Fitting an antibody to a bacterial cation transport regulator

A glutamate sits midway along a helix of this bacterial cation transport regulator, with a lysine beside it, nonpolar surface nearby and more acidic residues further along. The binder facing it is an antibody Fv. Every structure and effect described here is predicted; none comes from measurement.

Target: MPYDSRDDIPDSARKVLPPHARTIYKEAFNSAWDEYDKPGDRRGDSSREETGHAVAWKAVEAKYKKGDDGNWHPKS

Starting binder: VH: EVQLVQSGAEVKKPGSSVKVSCKASGYNTDDLYISWVRQAPGQGLEWMGEIIAVLETTYYAQKFQGRVTITADESTSTAYMELSSLRSEDTAVYYCARLVRIRGILGEYWGQGTLVTVSS VL: NFMLTQPHSVSESPGKTVTISCTRSSGSVGNYYFQWYQQRPGSAPTTVIYRDTDRQSGVPDRFSGSIDSSSNSASLTISGLKTEDEADYYCQSNDKKLKIRVFGGGTKLTVL

Structure prediction before any mutation:
């Protein structure tokens, strides 16, 4: 399901991502979700959601890295 | 309520550049998804490009590739469109439009438009 | 690139129903979203329909959008036509591969 705000993303992401990274997660997820909204989707709804979360984490990882404390921090 | 306020009208000489601003307010203004559309006098709407600010992703219509630059300043909730090497046929009203999701419903909201006149 | 073709003008009487077509030159309409915009003279456009059928908040339910695979087109239907509906109407669609959006040429709706 698409998310309205960075605070509506899954708890597992929301709890470890700083505010800006949560916004990245949300926008990337929503963009991927919308890409599979029309006919021609090769996978069902669970695959669509799984793809959305994978895309969202990839987008976060482009600019953030997981620290030793389990929280995510900007790459230099 | 979602609002977009654009910068004022401009008169430019051929060969110069113009930079139009688009300030968002109302809802989730730290998250900008802004498109730019222009309309020459008596003509239809023409899509120029868009930006998803937080993803640092921009897309441009091929016609404007190389002449248009779309940017955003997340700290001021403002998007910008800069068009260079202006010609008389660039005389148009330039609109920004914001895509935003509110309570699961996707909406698109328009700025008031900015008249740019290019004359010698 | 693809093109969107709209009729140049349509007219109808108050209280009646009008349909404005938007034909996509390539790519199946089932694979791409269509938006509809209203522009009254001297005003900025406003979004009426997003993603084929979704009315923007504040748009009356007498405005509806649809797609038709057989004609490869999208349509905007306005029932219970009112004089304030007199405006220019634009369709728009996208190409996800090229990451572009394209407007139709626009349709002038006259309410007589």
């Amino acid at each position: 399901m698409p998310y309205d705000s960075r605070d509506d993303i899954p708890d597992s992401a929301r709890k470890v991502l700083p505010p800006h990274a949560r916004t990245i997660y949300k926008e990337a997820f929503n963009s991927a979700w919308d890409e599979y909204d029309k006919p021609g989707d090769r996978r069902g709804d669970s695959s669509r959601e799984e793809t959305g979360h994978a895309v969202a984490w990839k987008a976060v990882e482009a600019k953030y890295k997981k620290g030793d404390d389990g929280n995510w921090h900007p790459k230099s | 309520e979602v609002q977009l306020v654009q910068s004022g009208a401009e008169v430019k000489k051929p060969g110069s550049s113009v930079k139009v601003s688009c300030k968002a307010s109302g809802y989730n203004t730290d998250d900008l998804y802004i498109s730019w559309v222009r309309q020459a006098p008596g003509q239809g709407l023409e899509w120029m490009g868009e930006i998803i600010a937080v993803l640092e992703t921009t897309y441009y219509a091929q016609k404007f590739q190389g002449r248009v630059t779309i940017t955003a300043d997340e700290s001021t909730s403002t998007a910008y469109m800069e068009l260079s090497s202006l010609r008389s046929e660039d005389t148009a009203v330039y609109y920004c439009a914001r895509l935003v999701r509110i309570r699961g419903i996707l909406g698109e909201y328009w700025g008031q438009g900015t008249l740019v006149t290019v004359s010698s | 690139n693809f093109m969107l073709t709209q009729p140049h003008s349509v007219s109808e009487s108050p209280g009646k129903t009008v349909t404005i077509s938007c034909t996509r030159s390539s790519g199946s309409v089932g694979n791409y979203y269509f938006q509809w915009y209203q522009q009254r003279p001297g005003s900025a456009p406003t979004t009426v329909i997003y993603r084929d059928t979704d009315r923007q908040s504040g748009v009356p339910d007498r405005f509806s959008g649809s797609i038709d695979s057989s004609s490869n087109s999208a349509s905007l239907t306005i029932s219970g036509l009112k004089t304030e509906d007199e405006a220019d109407y634009y369709c728009q669609s996208n190409d996800k591969k090229l990451k572009i959006r394209v407007f139709g040429g626009g349709t002038k709706l006259t309410v007589l």

H: and L: mark the binder's heavy and light chains, each numbered sequentially. Target residues, such as that glutamate, E27, have no prefix. Each round alters the parent, the best design so far.

Problem 1. Does swapping D to L at position H:31 and Y to V at L:32 reduce affinity?

Solution. Yes, predicted affinity falls. In the parent, H:D31 forms a salt bridge with K26, and the L:Y32 backbone hydrogen-bonds to K38. The variant cannot be placed reliably, so its contacts are unknown.

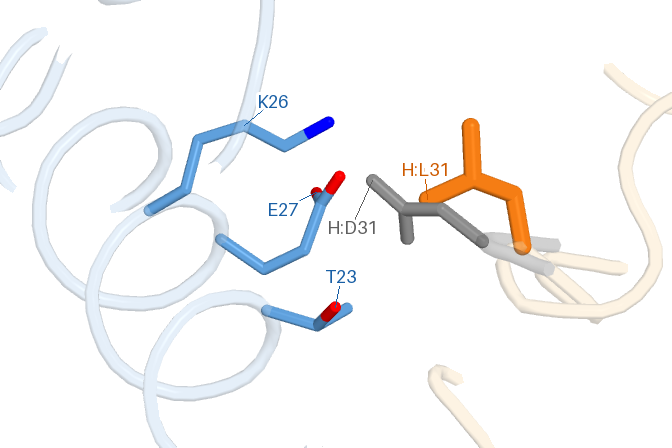
D to L at H:31 near T23, K26 and E27, with the old side chain gray, the new orange and target residues blue. Each close-up shows one of several predicted models, with close polar atoms joined by dashes; some don't hold up in repeat predictions, and the text doesn't count them.

Problem 2. Is the variant with R to M at position H:101 and V to Y at L:29 worse than the parent?

Solution. No, it is predicted to be better and becomes the parent. H:R101 touched P2 and paired with D34, while the L:V29 backbone bonded to K38. Neither replacement holds a lasting contact, leaving the gain unexplained.

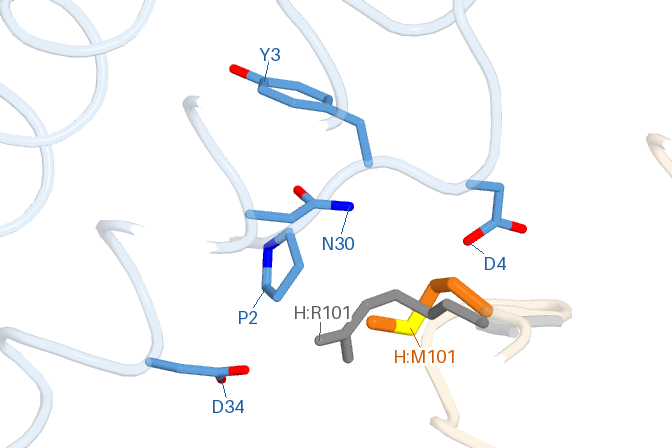
R to M at H:101, near P2 and D34.

Problem 3. What would you expect from D to L at position H:31 with Y to W at L:29?

Solution. Much weaker predicted binding. L:Y29 had no stable contact to lose, whereas leucine cannot replace H:D31's charge pairing with K26. That may contribute, though the variant's placement is uncertain.

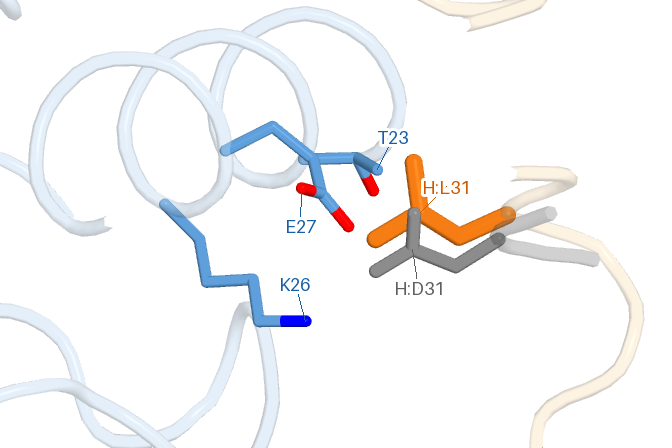
D to L at H:31, overlaid on the parent's pose near K26.

Problem 4. Does swapping I to K at position H:52 and G to E at L:30 reduce affinity?

Solution. Yes, modelled affinity decreases. H:K52 trades isoleucine's packing against E27 for a hydrogen bond to S31, and L:E30 touches G40 where glycine grazed K38. The lost packing may outweigh these gains.

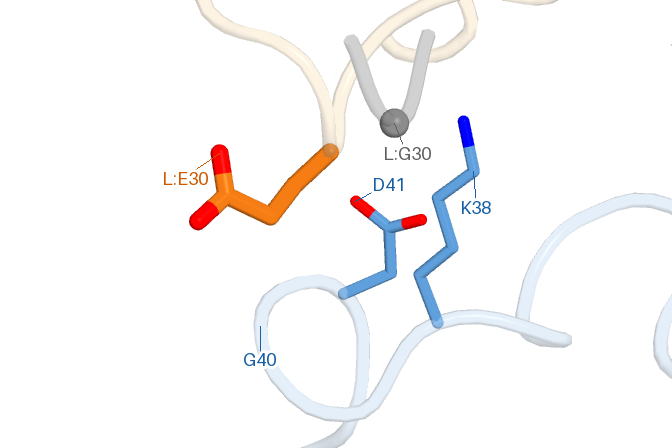
G to E at L:30, near K38 and G40.

Problem 5. Is the variant with V to I at position H:54 and E to D at H:56 a worse binder?

Solution. Yes, it is predicted to be worse. H:I54 meets H20, T23, I24 and E27 just as valine did, and H:D56 keeps the K63 salt bridge. The contacts do not explain the decline.

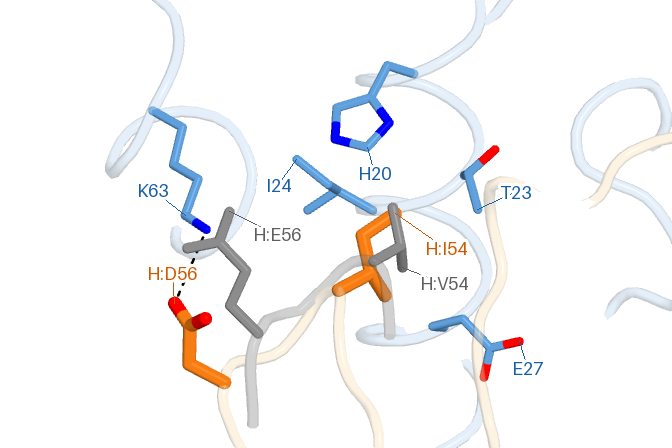
V to I at H:54 and E to D at H:56, near I24 and K63.

Problem 6. What might I to R at position H:52 with K to R at L:96 do to binding?

Solution. The prediction is weaker binding. H:52 again exchanges E27 packing for a bond to S31. L:R96 keeps lysine's bond to the D34 backbone but loses its D37 salt bridge, so conserving charge need not conserve a pairing.

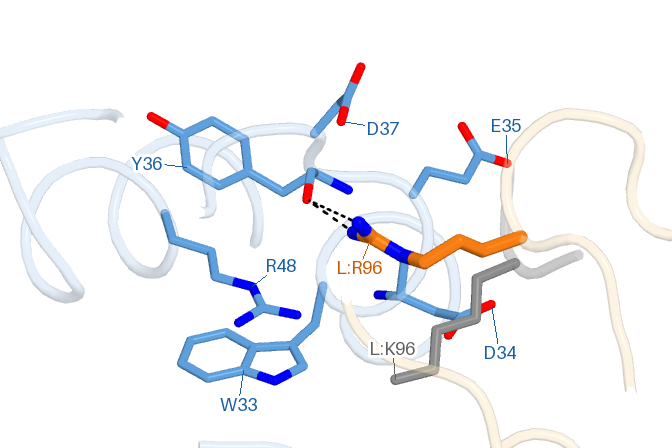
K to R at L:96 near D34 and D37, with the parent overlaid on the new pose.

Problem 7. Does swapping D to L at position H:31, G to T at H:104 and Y to E at L:29 reduce affinity?

Solution. Yes, computed affinity drops sharply, and no dependable arrangement emerges. H:G104 only brushed D4 and L:Y29 had no steady partner, so suspicion returns to the lost K26 salt bridge.

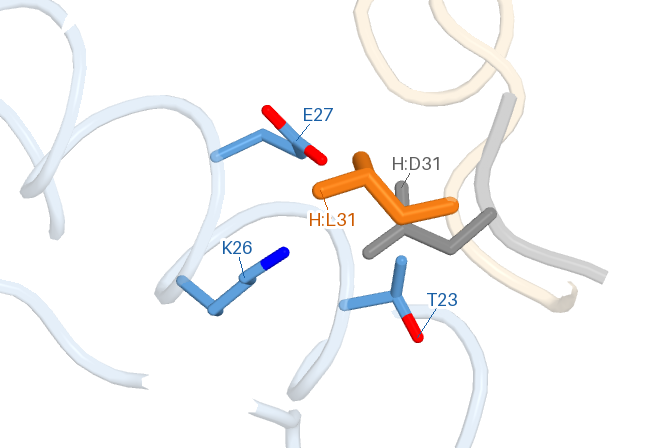
D to L at H:31, overlaid on the parent's pose near K26 and E27.

Problem 8. Is the variant with G to H at position H:104 and R to N at L:51 worse than the parent?

Solution. No, it is predicted to be better, and both swaps carry forward. Neither position grips the target before or after. Elsewhere, H:N28 settles against R6, H:D30 against H20 and H:M101 against D34, suggesting an indirect benefit.

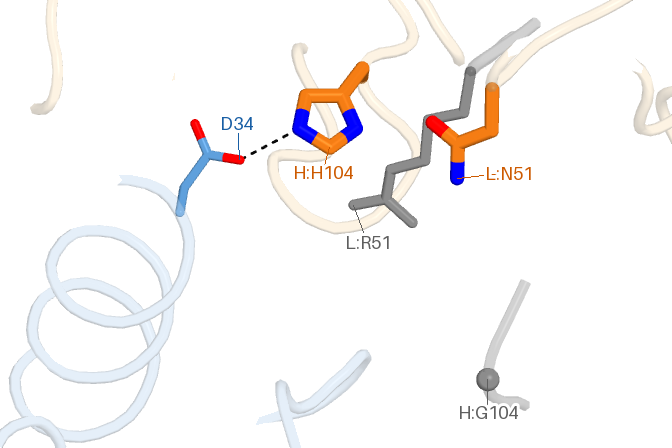
G to H at H:104 and R to N at L:51, shown with D34 and the parent overlaid on the new pose.

Problem 9. What would you expect from M to R at position H:101 with N to R at L:51?

Solution. Weaker predicted binding. Where H:M101 rested against D34, both arginines now form salt bridges with it. The binder shifts, losing hydrogen bonds to R6 and H20. Two arginines may be more than this one carboxylate can usefully serve.

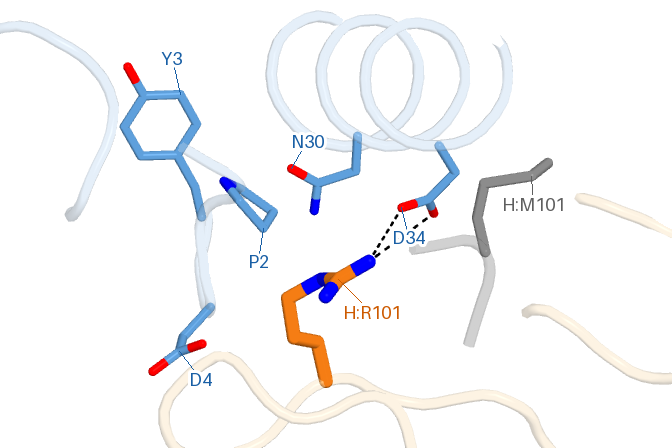
M to R at H:101 near D34, with the parent overlaid on the new pose.

Problem 10. Does swapping Y to R at position H:33 and M to R at H:101 reduce affinity?

Solution. No, predicted affinity rises, giving a new parent. The binder shifts as H:R101 regains P2 and the D34 salt bridge; H:R33, like tyrosine, only skims E27. Since round 9 also restored H:R101, the difference lies in having H:R33, keeping L:N51, or both.

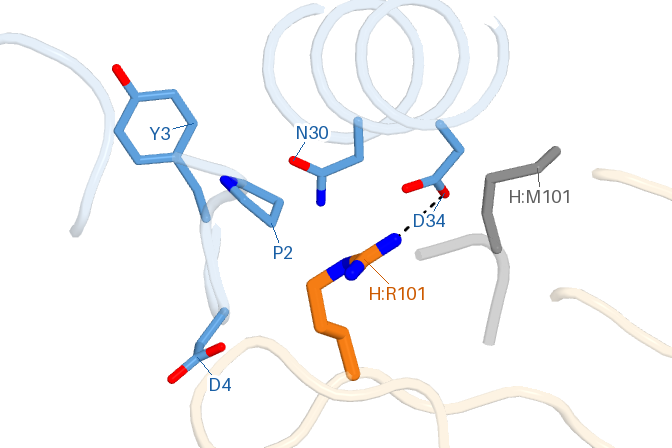
M to R at H:101 near P2 and D34, with the parent overlaid on the new pose.

Problem 11. Is the variant with E to D at position H:56, T to I at H:58 and H to R at H:104 worse?

Solution. No, it is modelled as better and becomes the parent. H:D56 retains the K63 salt bridge, and H:58 still lacks a steady partner. H:R104 keeps histidine's contacts with M1 and D4 but drops its bond to P2. Nothing here clearly accounts for the gain.

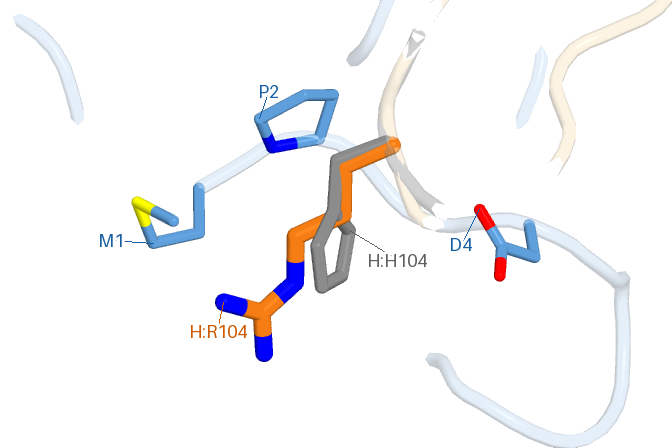
H to R at H:104, near M1, P2 and D4.

Problem 12. What might I to S at position H:52 with L to H at H:106 do to binding?

Solution. It is expected to weaken greatly. H:S52 loses the E27 packing, and H:H106 loses leucine's faint touch on D34. Every replacement of H:I52 has surrendered that packing, suggesting its hydrocarbon suits the glutamate's nonpolar stem.

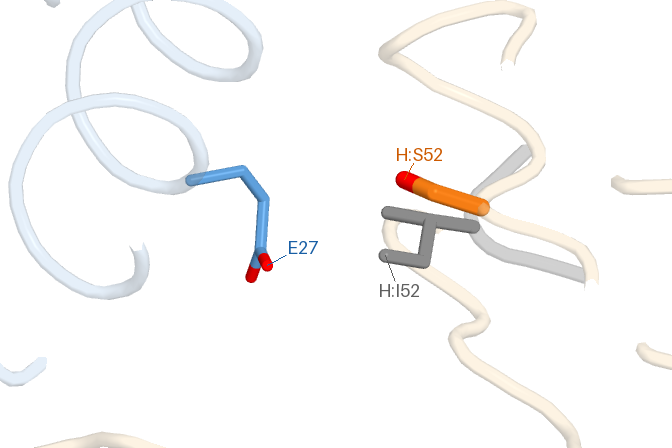
I to S at H:52, near E27.

Problem 13. Does swapping V to T at position H:54 and R to G at H:104 reduce affinity?

Solution. Yes, predicted affinity falls steeply. H:T54 keeps T23 and I24 but loses H20, E27 and K63; its hydroxyl may suit this patch less than valine's methyl. H:G104 preserves the backbone bond to D4 but has no side chain to cover M1.

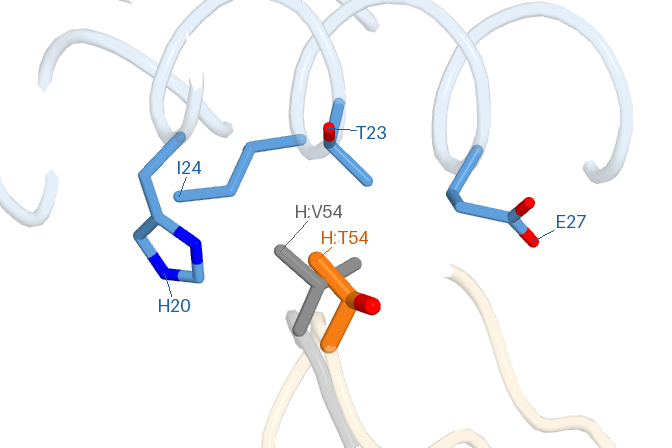
V to T at H:54, near H20, T23, I24 and E27.

Problem 14. Is the variant with R to H at position H:101 and K to E at L:99 worse than the parent?

Solution. Yes, far worse by prediction. H:H101 offers D34 a hydrogen bond instead of a salt bridge, L:E99 loses lysine's pairing with E35, and the binder moves. Both swaps remove positive charge that probably complements this acidic stretch.

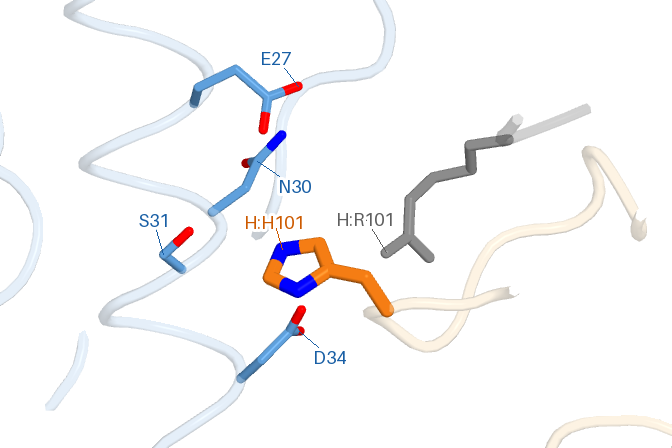
R to H at H:101 near D34, with the parent overlaid on the new pose.

Problem 15. What would you expect from Y to D at position H:27, G to F at L:30 and K to H at L:96?

Solution. Much weaker computed binding. L:F30 gains a backbone bond to K38 and packing against P39 and G40, but L:H96, probably uncharged, loses the D37 salt bridge. H:D27 gives up tyrosine's slight contact with D4, which may repel it.

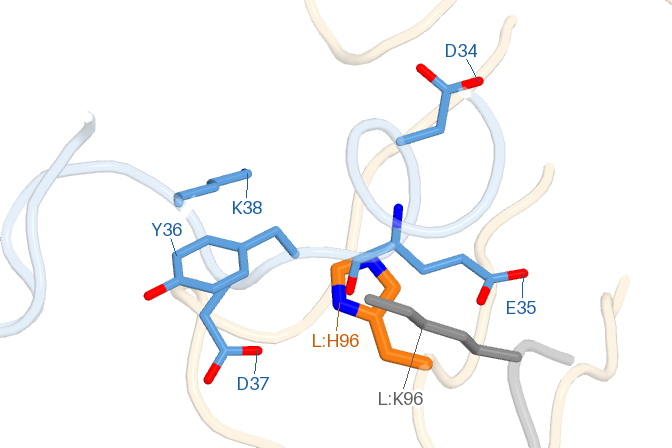
K to H at L:96, near E35 and D37.

Problem 16. Does swapping D to P at position H:31 and K to N at L:99 reduce affinity?

Solution. Yes, modelled affinity plunges. H:P31 still lies against T23 and E27 but cannot pair with K26, and L:N99 scarcely reaches lysine's partner, E35. Losing two salt bridges is a plausible cause.

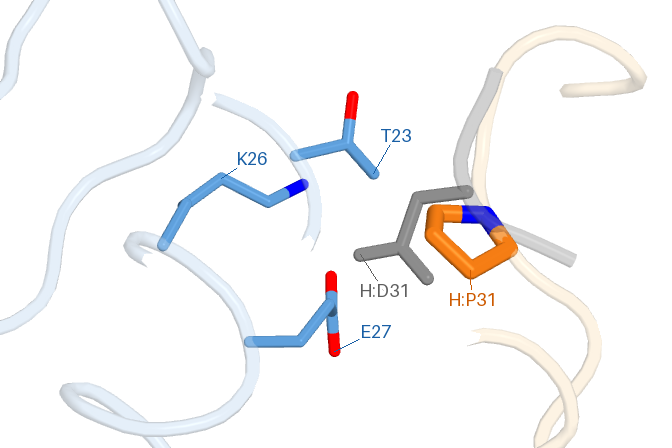
D to P at H:31, near T23, K26 and E27.

Problem 17. Is the variant with R to Y at position H:101, N to G at L:31 and K to R at L:97 worse?

Solution. Yes, predicted binding is worse. H:Y101 preserves packing against P2 and N30 but replaces the D34 salt bridge with a hydrogen bond. H:R33 switches from E27 to D34, perhaps partly compensating. The swapped light-chain positions make little contact either way.

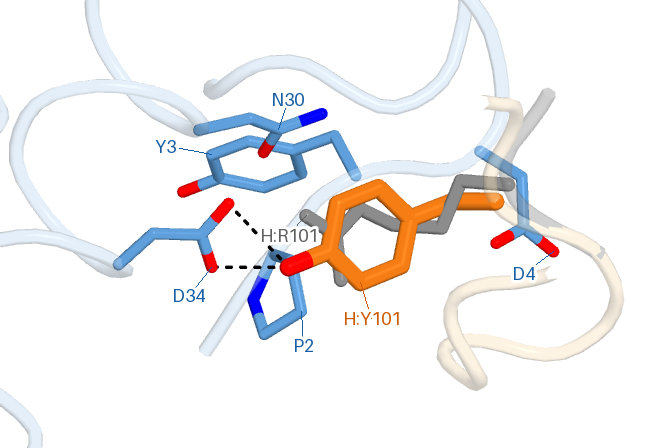
R to Y at H:101, near P2, N30 and D34.

Problem 18. What might V to Y at position H:54 with R to Q at H:101 do to binding?

Solution. Predicted binding is far weaker, with no trustworthy pose. Tyrosine may overfill valine's place against T23 and I24, and glutamine lacks arginine's charge for D34.

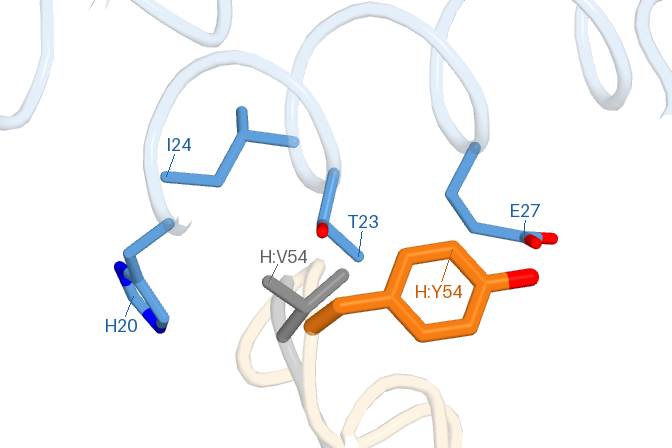
V to Y at H:54, overlaid on the parent's pose near T23 and I24.

The best design comes from round 11 and is predicted to bind far better than the start. It differs by H:R33, H:D56, H:I58, H:R104, L:Y29 and L:N51.

Final binder: VH: EVQLVQSGAEVKKPGSSVKVSCKASGYNTDDLRISWVRQAPGQGLEWMGEIIAVLDTIYYAQKFQGRVTITADESTSTAYMELSSLRSEDTAVYYCARLVRIRRILGEYWGQGTLVTVSS VL: NFMLTQPHSVSESPGKTVTISCTRSSGSYGNYYFQWYQQRPGSAPTTVIYNDTDRQSGVPDRFSGSIDSSSNSASLTISGLKTEDEADYYCQSNDKKLKIRVFGGGTKLTVL

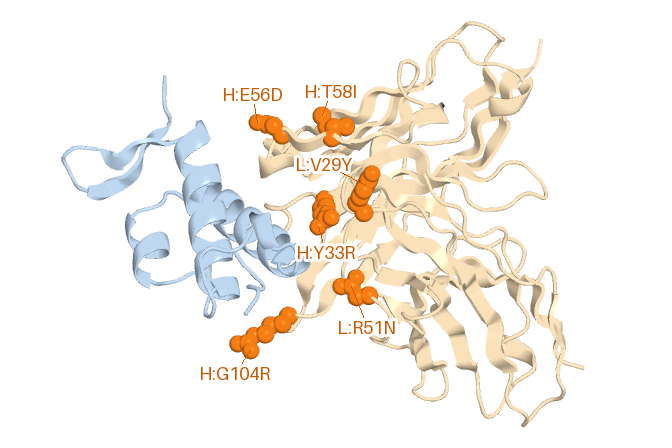
The final complex, with the target pale blue, the binder pale orange and changed side chains as orange spheres.

The predictions favor compact nonpolar side chains at H:52 and H:54, joined by H:L55, over I24 and E27. Around them they favor matched charges: acids at H:31 and H:56 for K26 and K63, arginines at H:33 and H:101 for E27 and D34, and lysines at L:96 and L:99 for D37 and E35. H:R104 covers M1, while backbone bonds from H:103 and H:104 hold D4.

Because swaps always came together, individual preferences remain inferences. Still, the predictions argue against removing the H:31 acid, making H:52 polar, making H:54 larger or polar, stripping positive charge from L:96 or L:99, and adding arginine at L:51 when H:R101 already serves D34.